# Mutating a minibinder against citrate lyase holo-[acyl-carrier protein] synthase

The starting design was a 75-residue minibinder with three helices, two of which lay against its target, citrate lyase holo-[acyl-carrier protein] synthase from Geobacteraceae.

Target sequence: MPLDALRNSLLEARDCRQALLDGMFPTQFPATVMLSLNLPGTEKTGERAERLFQWGEKALLGALKTTDAVRGCDDLGPFAIYRTRLPSKQVKRLGISLESMHPAGRLLDLDIYDHAGRPVSRVGLDIAPRACLICPEPALACIHARRHQSEELMLRARRIIDAL

Starting design: VPPEDLDEDDFKERRRRFTRAYRRVKRRRNRRRAEGDEAGAARDERELQRLVESFLGYFGMSPSMFTYIVIFSTI

Modelled complex:
């Protein structure tokens, strides 16, 4: 698939995921979590993506103590939405901890929403920005500066997943 | 926005709004092409470019980074 076509399919998948999520609110659950993969490169699906997703889901469900789950897969890869009775700020802290305490956690993308569907942010939680996969700098700054080649990012991610 | 002040939550919110607008204009462009309205489709093509430039420009990023950010984004 050409890169422009892949880009457009990924944008469409992201919008469709958001529409699915928006339709779940308002809800009685204090927190809703979307588990997504944050994979560099064009390979968003396949055996590595499933291995990473299963690892992330196992870690997340153990912390959330919930069985309420909706799972799917699209051009962005596997994803899931979980709902929990835990407070939304507590869930945000758990998600950030999962994303930062293990090398594979940096390949996860956890979005947390309150009962009304409002995103729960890092603001007021005194939490550092997500670090780059390769270096200690913030990930968004590395993307902005294009500090790392796409192949370097892809190879690092593959090594991390293969060690799971 | 200076690189040291880039905020992941703000990026995700703006990306969400951008993605919705981009999809709407792209669908209209495709419909106009299928109807033979080439002038309308050309206007929509320019609007898609402006949406990309506005989104990336807010973060100090060039339009050439658009595909890179979509495919290689860590967010």
């Amino acid at each position: 698939m050409p890169l422009d076509a892949l880009r457009n399919s990924l944008l469409e998948a992201r919008d469709c995921r958001q529409a699915l999520l928006d339709g779940m609110f308002p809800t009685q659950f204090p927190a809703t979590v979307m588990l997504s993969l944050n994979l560099p490169g064009t390979e968003k699906t396949g055996e590595r993506a499933e291995r990473l997703f299963q690892w992330g889901e196992k870690a997340l469900l153990g912390a959330l103590k919930t069985t309420d789950a909706v799972r799917g897969c699209d051009d962005l890869g596997p994803f899931a939405i979980y709902r929990t009775r835990l407070p939304s700020k507590q869930v945000k802290r758990l998600g950030i901890s999962l994303e930062s305490m293990h090398p594979a956690g940096r390949l996860l993308d956890l979005d947390i929403y309150d009962h009304a569907g409002r995103p729960v942010s890092r603001v007021g939680l005194d939490i550092a920005p997500r670090a780059c996969l390769i270096c200690p700098e913030p990930a968004l700054a590395c993307i902005h500066a294009r500090r790392h080649q796409s192949e370097e990012l892809m190879l690092r991610a593959r090594r991390i997943i293969d060690a799971l | 926005v200076p690189p040291e002040d880039l905020d992941e939550d703000d990026f995700k919110e703006r990306r969400r709004r951008f993605t919705r607008a981009y999809r709407r204009v792209k669908r209209r462009r495709n419909r106009r092409r299928a109807e033979g309205d080439e002038a309308g489709a050309a206007r929509d093509e320019r609007e898609l470019q402006r949406l990309v430039e506005s989104f990336l420009g807010y973060f100090g990023m060039s339009p050439s980074m658009f595909t890179y950010i979509v495919i290689f984004s860590t967010i």

The binder's first helix ran along target L11, E12 and D15 and formed salt bridges with target D109, D111, R122 and R130. A binder loop passed target H144, and the third helix rested on target R7, L10, L11 and G41. Nothing was measured in the lab: structures and effects alike were computational predictions. Residues below belong to the binder unless marked as the target's.

## 1. Positions 11 and 66

The first mutant combined F to Y at position 11 with F to S at position 66, and it scored below the starting design. In helix 1, Y11 kept the packing against target L140. In helix 3, F66 had covered target R7 and L11, whereas serine only grazed the arginine. That loss seemed the likelier cause, although the mutations were not separated.

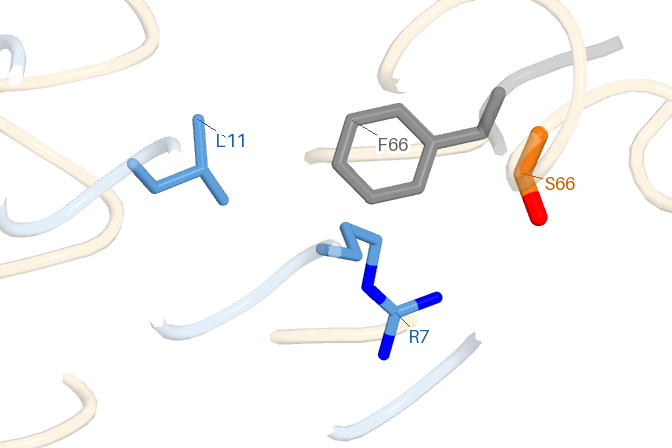
F to S at position 66, with the old side chain in gray, the new one in orange, and target R7 and L11 in blue. Only one of the repeated predictions is pictured each time, with dashes for its possible hydrogen bonds; the text counts only contacts that most of the models share.

## 2. Position 16

R to Q at position 16 lowered predicted affinity. This helix 1 arginine had hydrogen-bonded to target Q18 and packed against target Q18 and P119. Glutamine retained only the packing on target Q18, so the lost contacts may have mattered in this background.

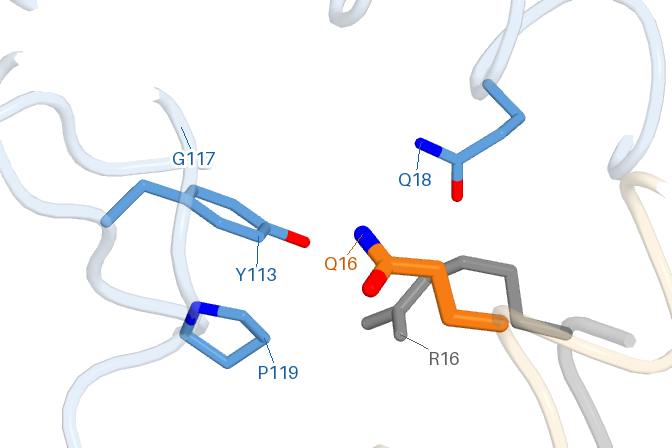
R to Q at position 16, near target Q18, Y113 and P119.

## 3. Positions 9 and 18

D to L at position 9 with F to G at position 18 was predicted to be strongly deleterious. D9 had rested on target S121 and hydrogen-bonded to the backbone of target R122, while F18 only brushed target L11. The mutant could not be placed reliably. Glycine may have destabilized helix 1, but neither mutation was isolated.

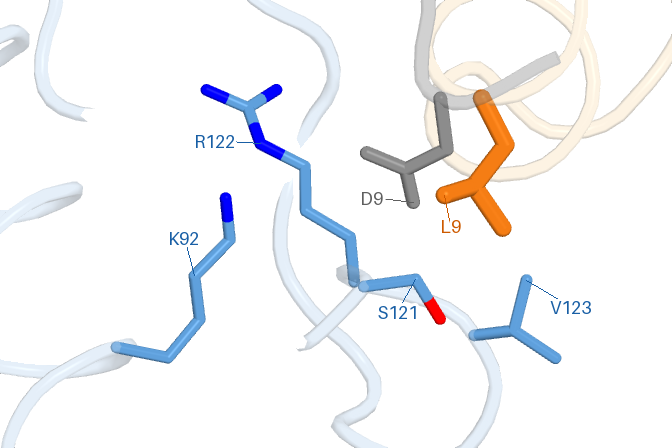
D to L at position 9, with target K92, S121 and R122.

## 4. Positions 9 and 18

Pairing D to K at position 9 with F to L at position 18 also scored far below the start. Again the binding arrangement was uncertain, leaving no new contacts to interpret. Repulsion between lysine and target R122 was one possibility, and a structural cost at position 18 another.

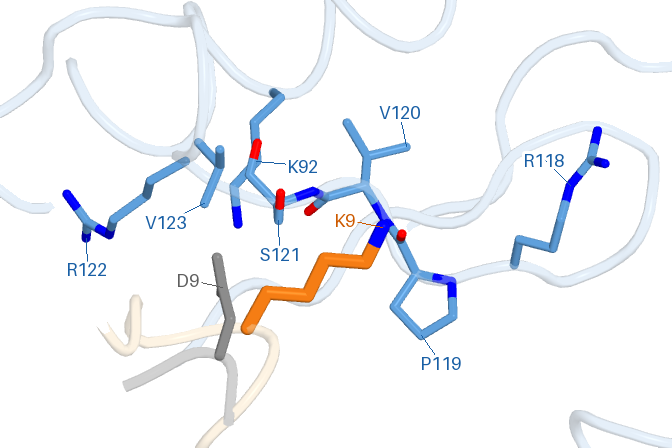
D to K at position 9, overlaid on the earlier design's pose beside target K92, S121 and R122.

## 5. Position 61

With M to F at position 61, predicted affinity was much higher. The loop methionine had packed against target H144 alone, whereas phenylalanine also reached target I143. Its rigid, flat ring plausibly covered this patch better. Elsewhere, R20 gained a salt bridge to target D15, and T67 gained contacts with target L3 and D4. This mutant became the running best.

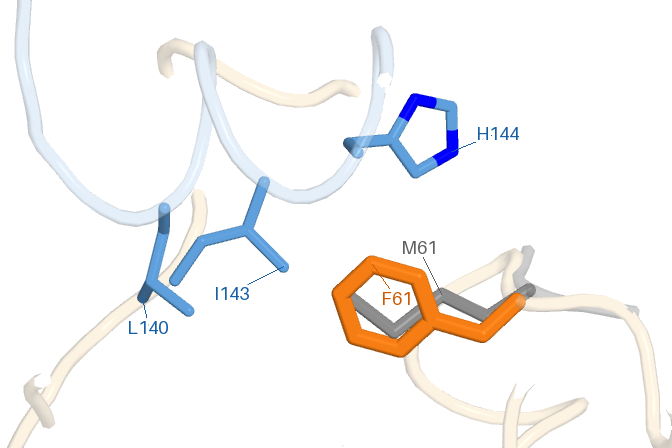
M to F at position 61, beside target L140, I143 and H144.

## 6. Position 66

F to H at position 66 scored far below the running best. Phenylalanine had lain against target R7 and L11, but histidine hydrogen-bonded to target S150 in a shifted pose, and R20 lost its salt bridges. The more polar ring apparently could not replace the hydrophobic packing.

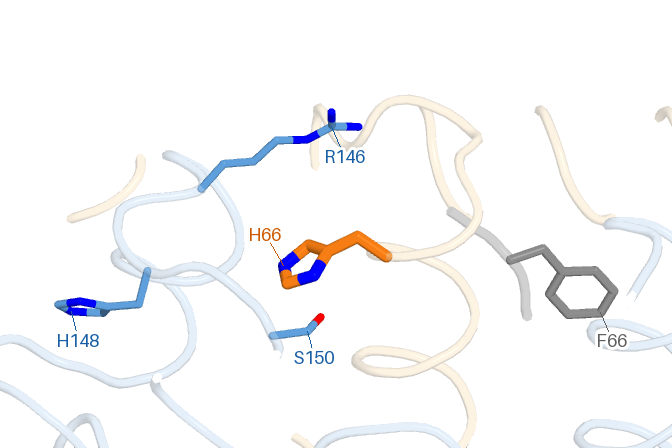
F to H at position 66, with the old binder overlaid on the new pose near target R146, H148 and S150.

## 7. Position 70

Predicted affinity fell sharply with V to D at position 70. Valine in helix 3 had nestled against target R7, L10 and L11. Aspartate gained a salt bridge to target R14 but lost both leucines, suggesting that an ion pair could not repay the cost of putting charge on a greasy patch.

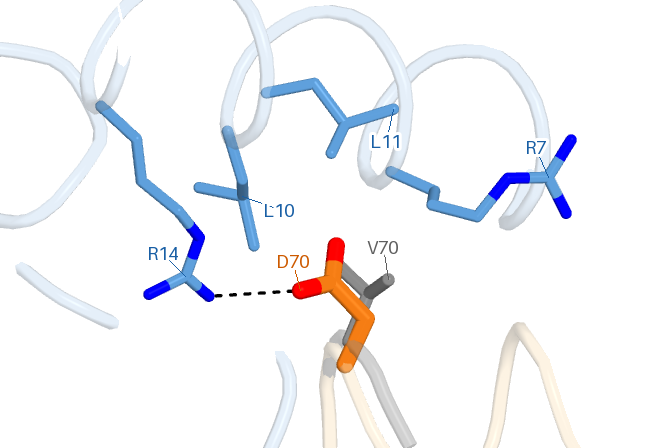
V to D at position 70, among target R7, L10, L11 and R14.

## 8. Position 75

I to V at position 75 was predicted to be neutral and was not kept. The terminal isoleucine had touched target A139, L140 and I143, while valine reached only target L140. The extra packing at the chain's end seemed dispensable.

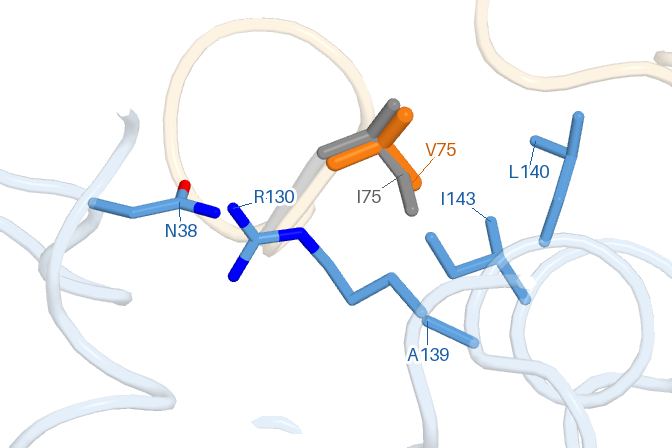
I to V at position 75, near target A139, L140 and I143.

## 9. Positions 16 and 18

A mutant carrying R to H at position 16 and F to V at position 18 scored far below the running best. Histidine still packed against target Q18 but lost arginine's hydrogen bonds to target Q18 and Y113. V18 gave up a faint contact with target L11. Either the missing bonds or valine's poor fit in helices could have contributed.

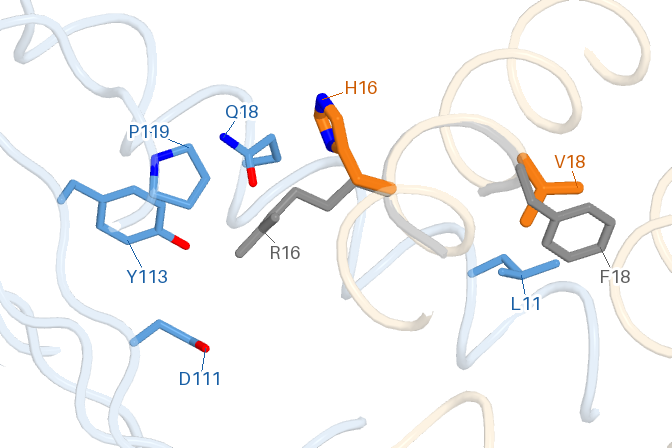
R to H at position 16 and F to V at position 18, with target L11, Q18 and Y113.

## 10. Position 23

R to M at position 23 was predicted to be beneficial. Arginine in helix 1 had formed salt bridges with target E12 and D15. Methionine still packed against both and added target L11, so extending the nonpolar contact may have outweighed the lost ion pairs. D9 also gained salt bridges to target K92 and R122. M23 joined F61 in the running best.

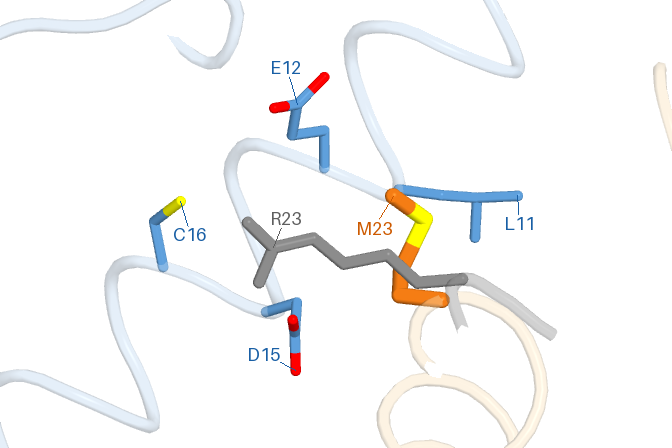
R to M at position 23, beside target L11, E12 and D15.

## 11. Position 7

D to N at position 7 left predicted affinity essentially unchanged, and the running best stood. Both loop residues merely skimmed target L140, so the charge probably mattered little there.

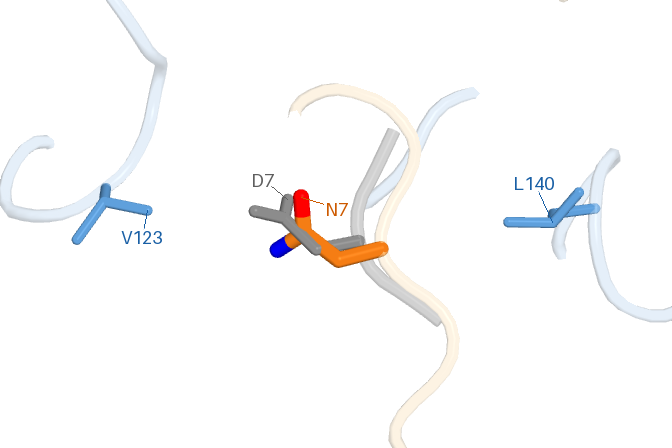
D to N at position 7, with target V123 and L140.

## 12. Positions 9 and 27

Together, D to Q at position 9 and R to Y at position 27 scored level with the running best and were not kept. Q9 lost the salt bridges to target K92 and R122, while Y27 traded a salt bridge with target D15 for a hydrogen bond to target E12. Unless the effects cancelled, losing D9's contacts could not alone explain mutants 3 and 4.

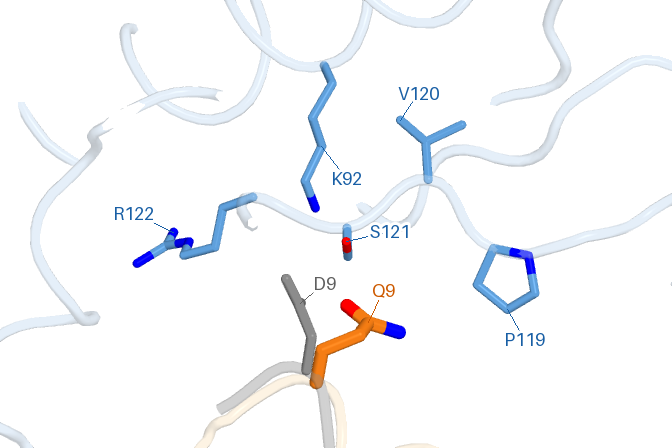
D to Q at position 9, near target K92, S121 and R122.

## 13. Position 8

E to D at position 8 was predicted to be neutral, so E8 stayed. The shorter acid kept the salt bridge to target R122 and exchanged the one to target R130 for a hydrogen bond to that residue's backbone, apparently an even trade.

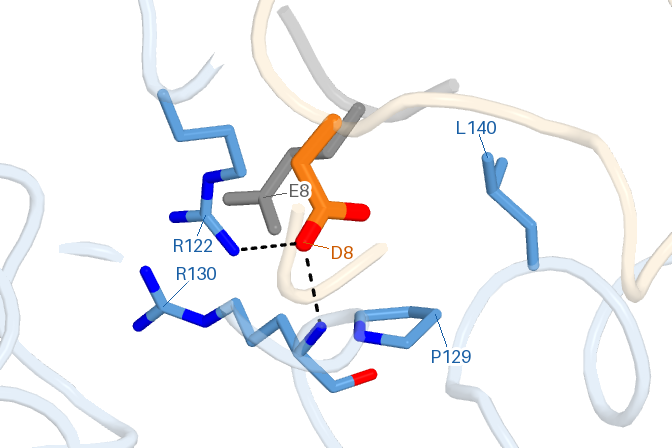
E to D at position 8, beside target R122, P129 and R130.

## 14. Positions 8 and 18

Combining E to D at position 8 with F to M at position 18 scored about the same as the running best, which was retained. D8 behaved much as before, and M18 made no lasting target contact. Position 18 therefore did not seem to require an aromatic ring.

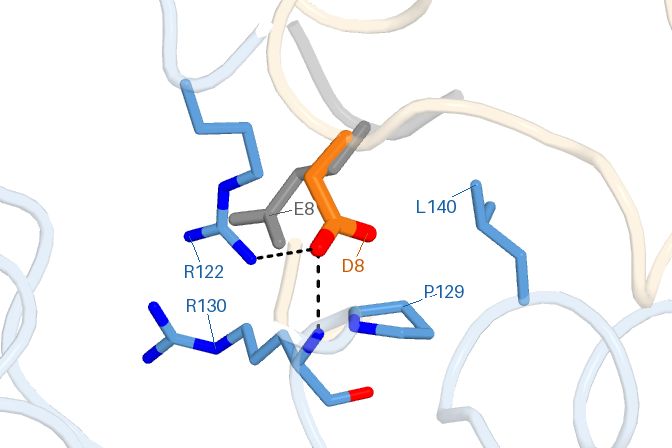
E to D at position 8 in the double mutant, with target R122 and R130.

## 15. Position 71

Predicted affinity was much lower with I to W at position 71. Isoleucine in helix 3 had fitted among target L3, L6, R7 and G41, its backbone hydrogen-bonding to target G41 and K44. Tryptophan reached target T42 but lost target R7 and G41, and nearby T67 lost target L3 and D4. The ring was probably too bulky.

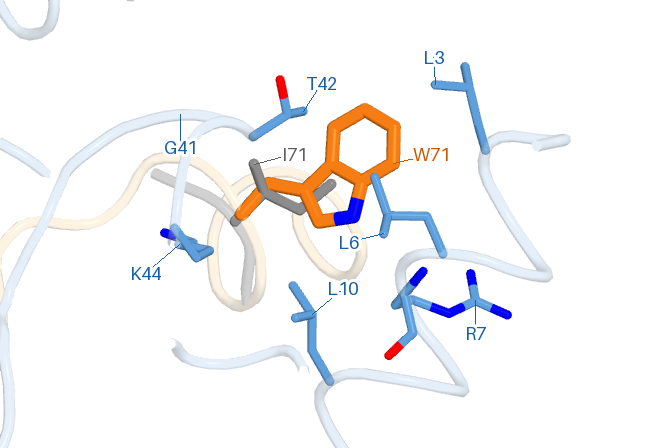
I to W at position 71, among target L3, L6, R7, G41 and T42.

## 16. Position 71

I to Y at position 71 scored below the running best. Tyrosine preserved isoleucine's contacts and added others, including hydrogen bonds to the backbone of target L3 and R7. However, T67 lost its hold on target L3, D4 and R7. As with tryptophan, a larger residue seemed to fit at its neighbor's expense.

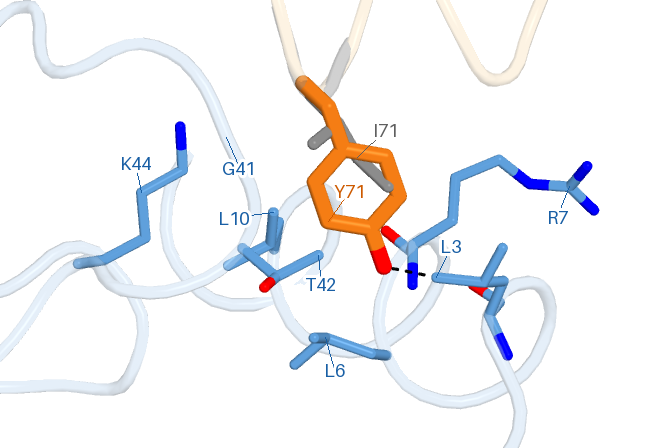
I to Y at position 71, with target L3, L6, R7, L10 and G41.

## 17. Positions 7 and 15

D to N at position 7 plus R to Q at position 15 made no appreciable difference to predicted affinity, and neither was kept. N7 had no stable target contact. Q15 still packed against target R14 without the like-charge pairing, but salt bridges from E8, D9 and R16 were lost, perhaps offsetting that relief.

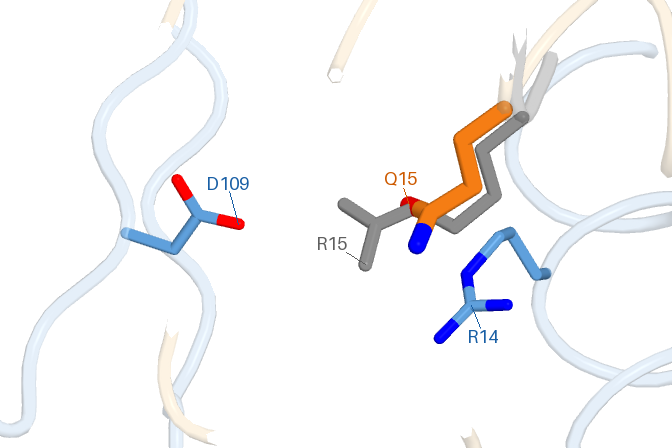
R to Q at position 15, near target R14 and D109.

## 18. Positions 16 and 26

R to T at position 16 with K to L at position 26 scored above the running best and replaced it. R16, by now paired with target D111 and resting on target P119, gave way to a threonine against target Q18. L26 packed against target N8, which lysine had scarcely reached, and Y22 gained a hydrogen bond to target R7. The earlier losses at position 16 made leucine a tempting explanation, but neither mutation was tested alone.

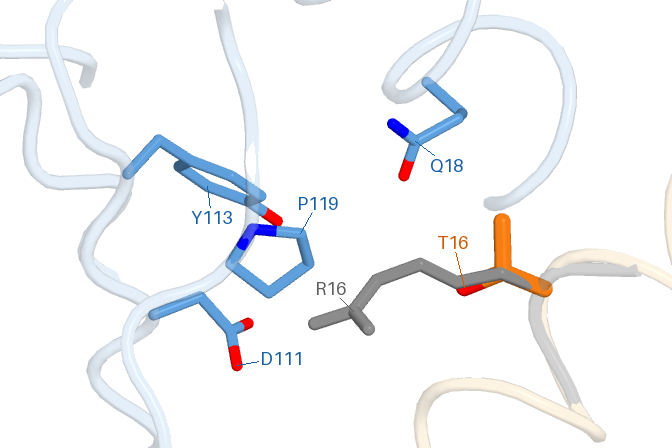
R to T at position 16, with target Q18, D111 and P119.

## 19. Positions 26 and 66

L to E at position 26 with F to Q at position 66 was predicted to be strongly deleterious. E26 stayed against target N8 and added a hydrogen bond, whereas Q66 left target R7 and L11 for target S150. The resemblance to mutant 6 pointed to position 66, without excluding a cost at position 26.

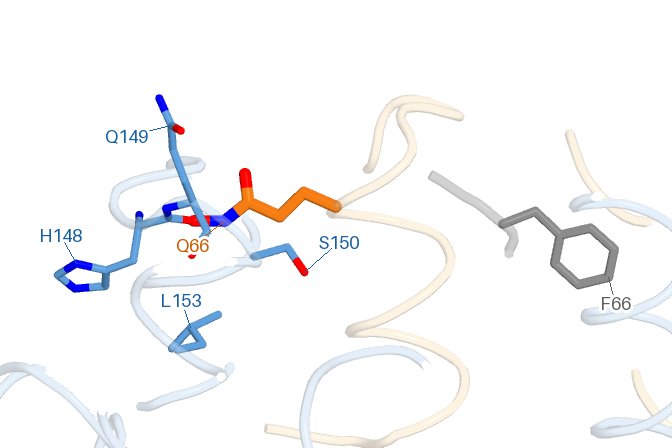
F to Q at position 66, with the old binder overlaid on the new pose near target H148, S150 and L153.

## The final design

The overall best was mutant 18, which scored far above the start and had a confidently predicted interface. It carried R to T at position 16, R to M at position 23, K to L at position 26 and M to F at position 61.

Final sequence: VPPEDLDEDDFKERRTRFTRAYMRVLRRRNRRRAEGDEAGAARDERELQRLVESFLGYFGFSPSMFTYIVIFSTI

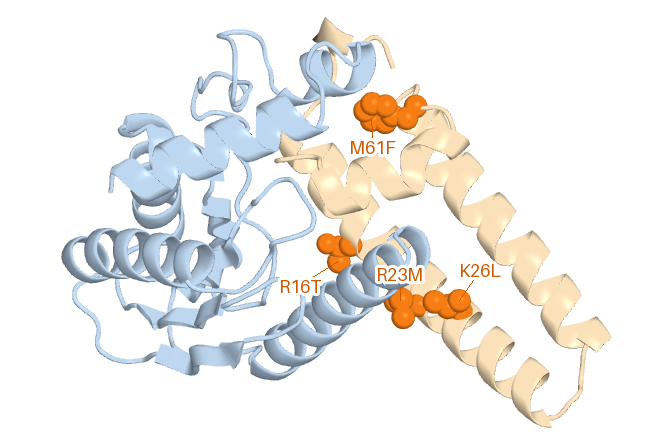
The final complex, with the target in pale blue, the binder in pale orange and the side chains that differ from the start as orange spheres.

## What this target wanted from a binder

The predictions favored well-fitted hydrophobic side chains along the target's N-terminal helix: F66 on target R7 and L11, V70 on target L10 and L11, I71 beside target L3 and L6, and M23 reaching target L11. The largest gain came from aromatic F61 against target I143 and H144. T16 and L26 were favored as a pair.

Charged contacts framed this packing, with an acid at position 8 facing target R122 and the untested K12 pairing with target D109 and D111. Positions 7, 8 and 75 tolerated conservative mutations.

The predictions disfavored polar replacements at position 66, an acid at position 70, large aromatics at position 71, glutamine alone at position 16, and the double mutations joining position 18 to position 9 or 16. In helix 3, new hydrogen bonds and salt bridges did not make up for disturbed packing.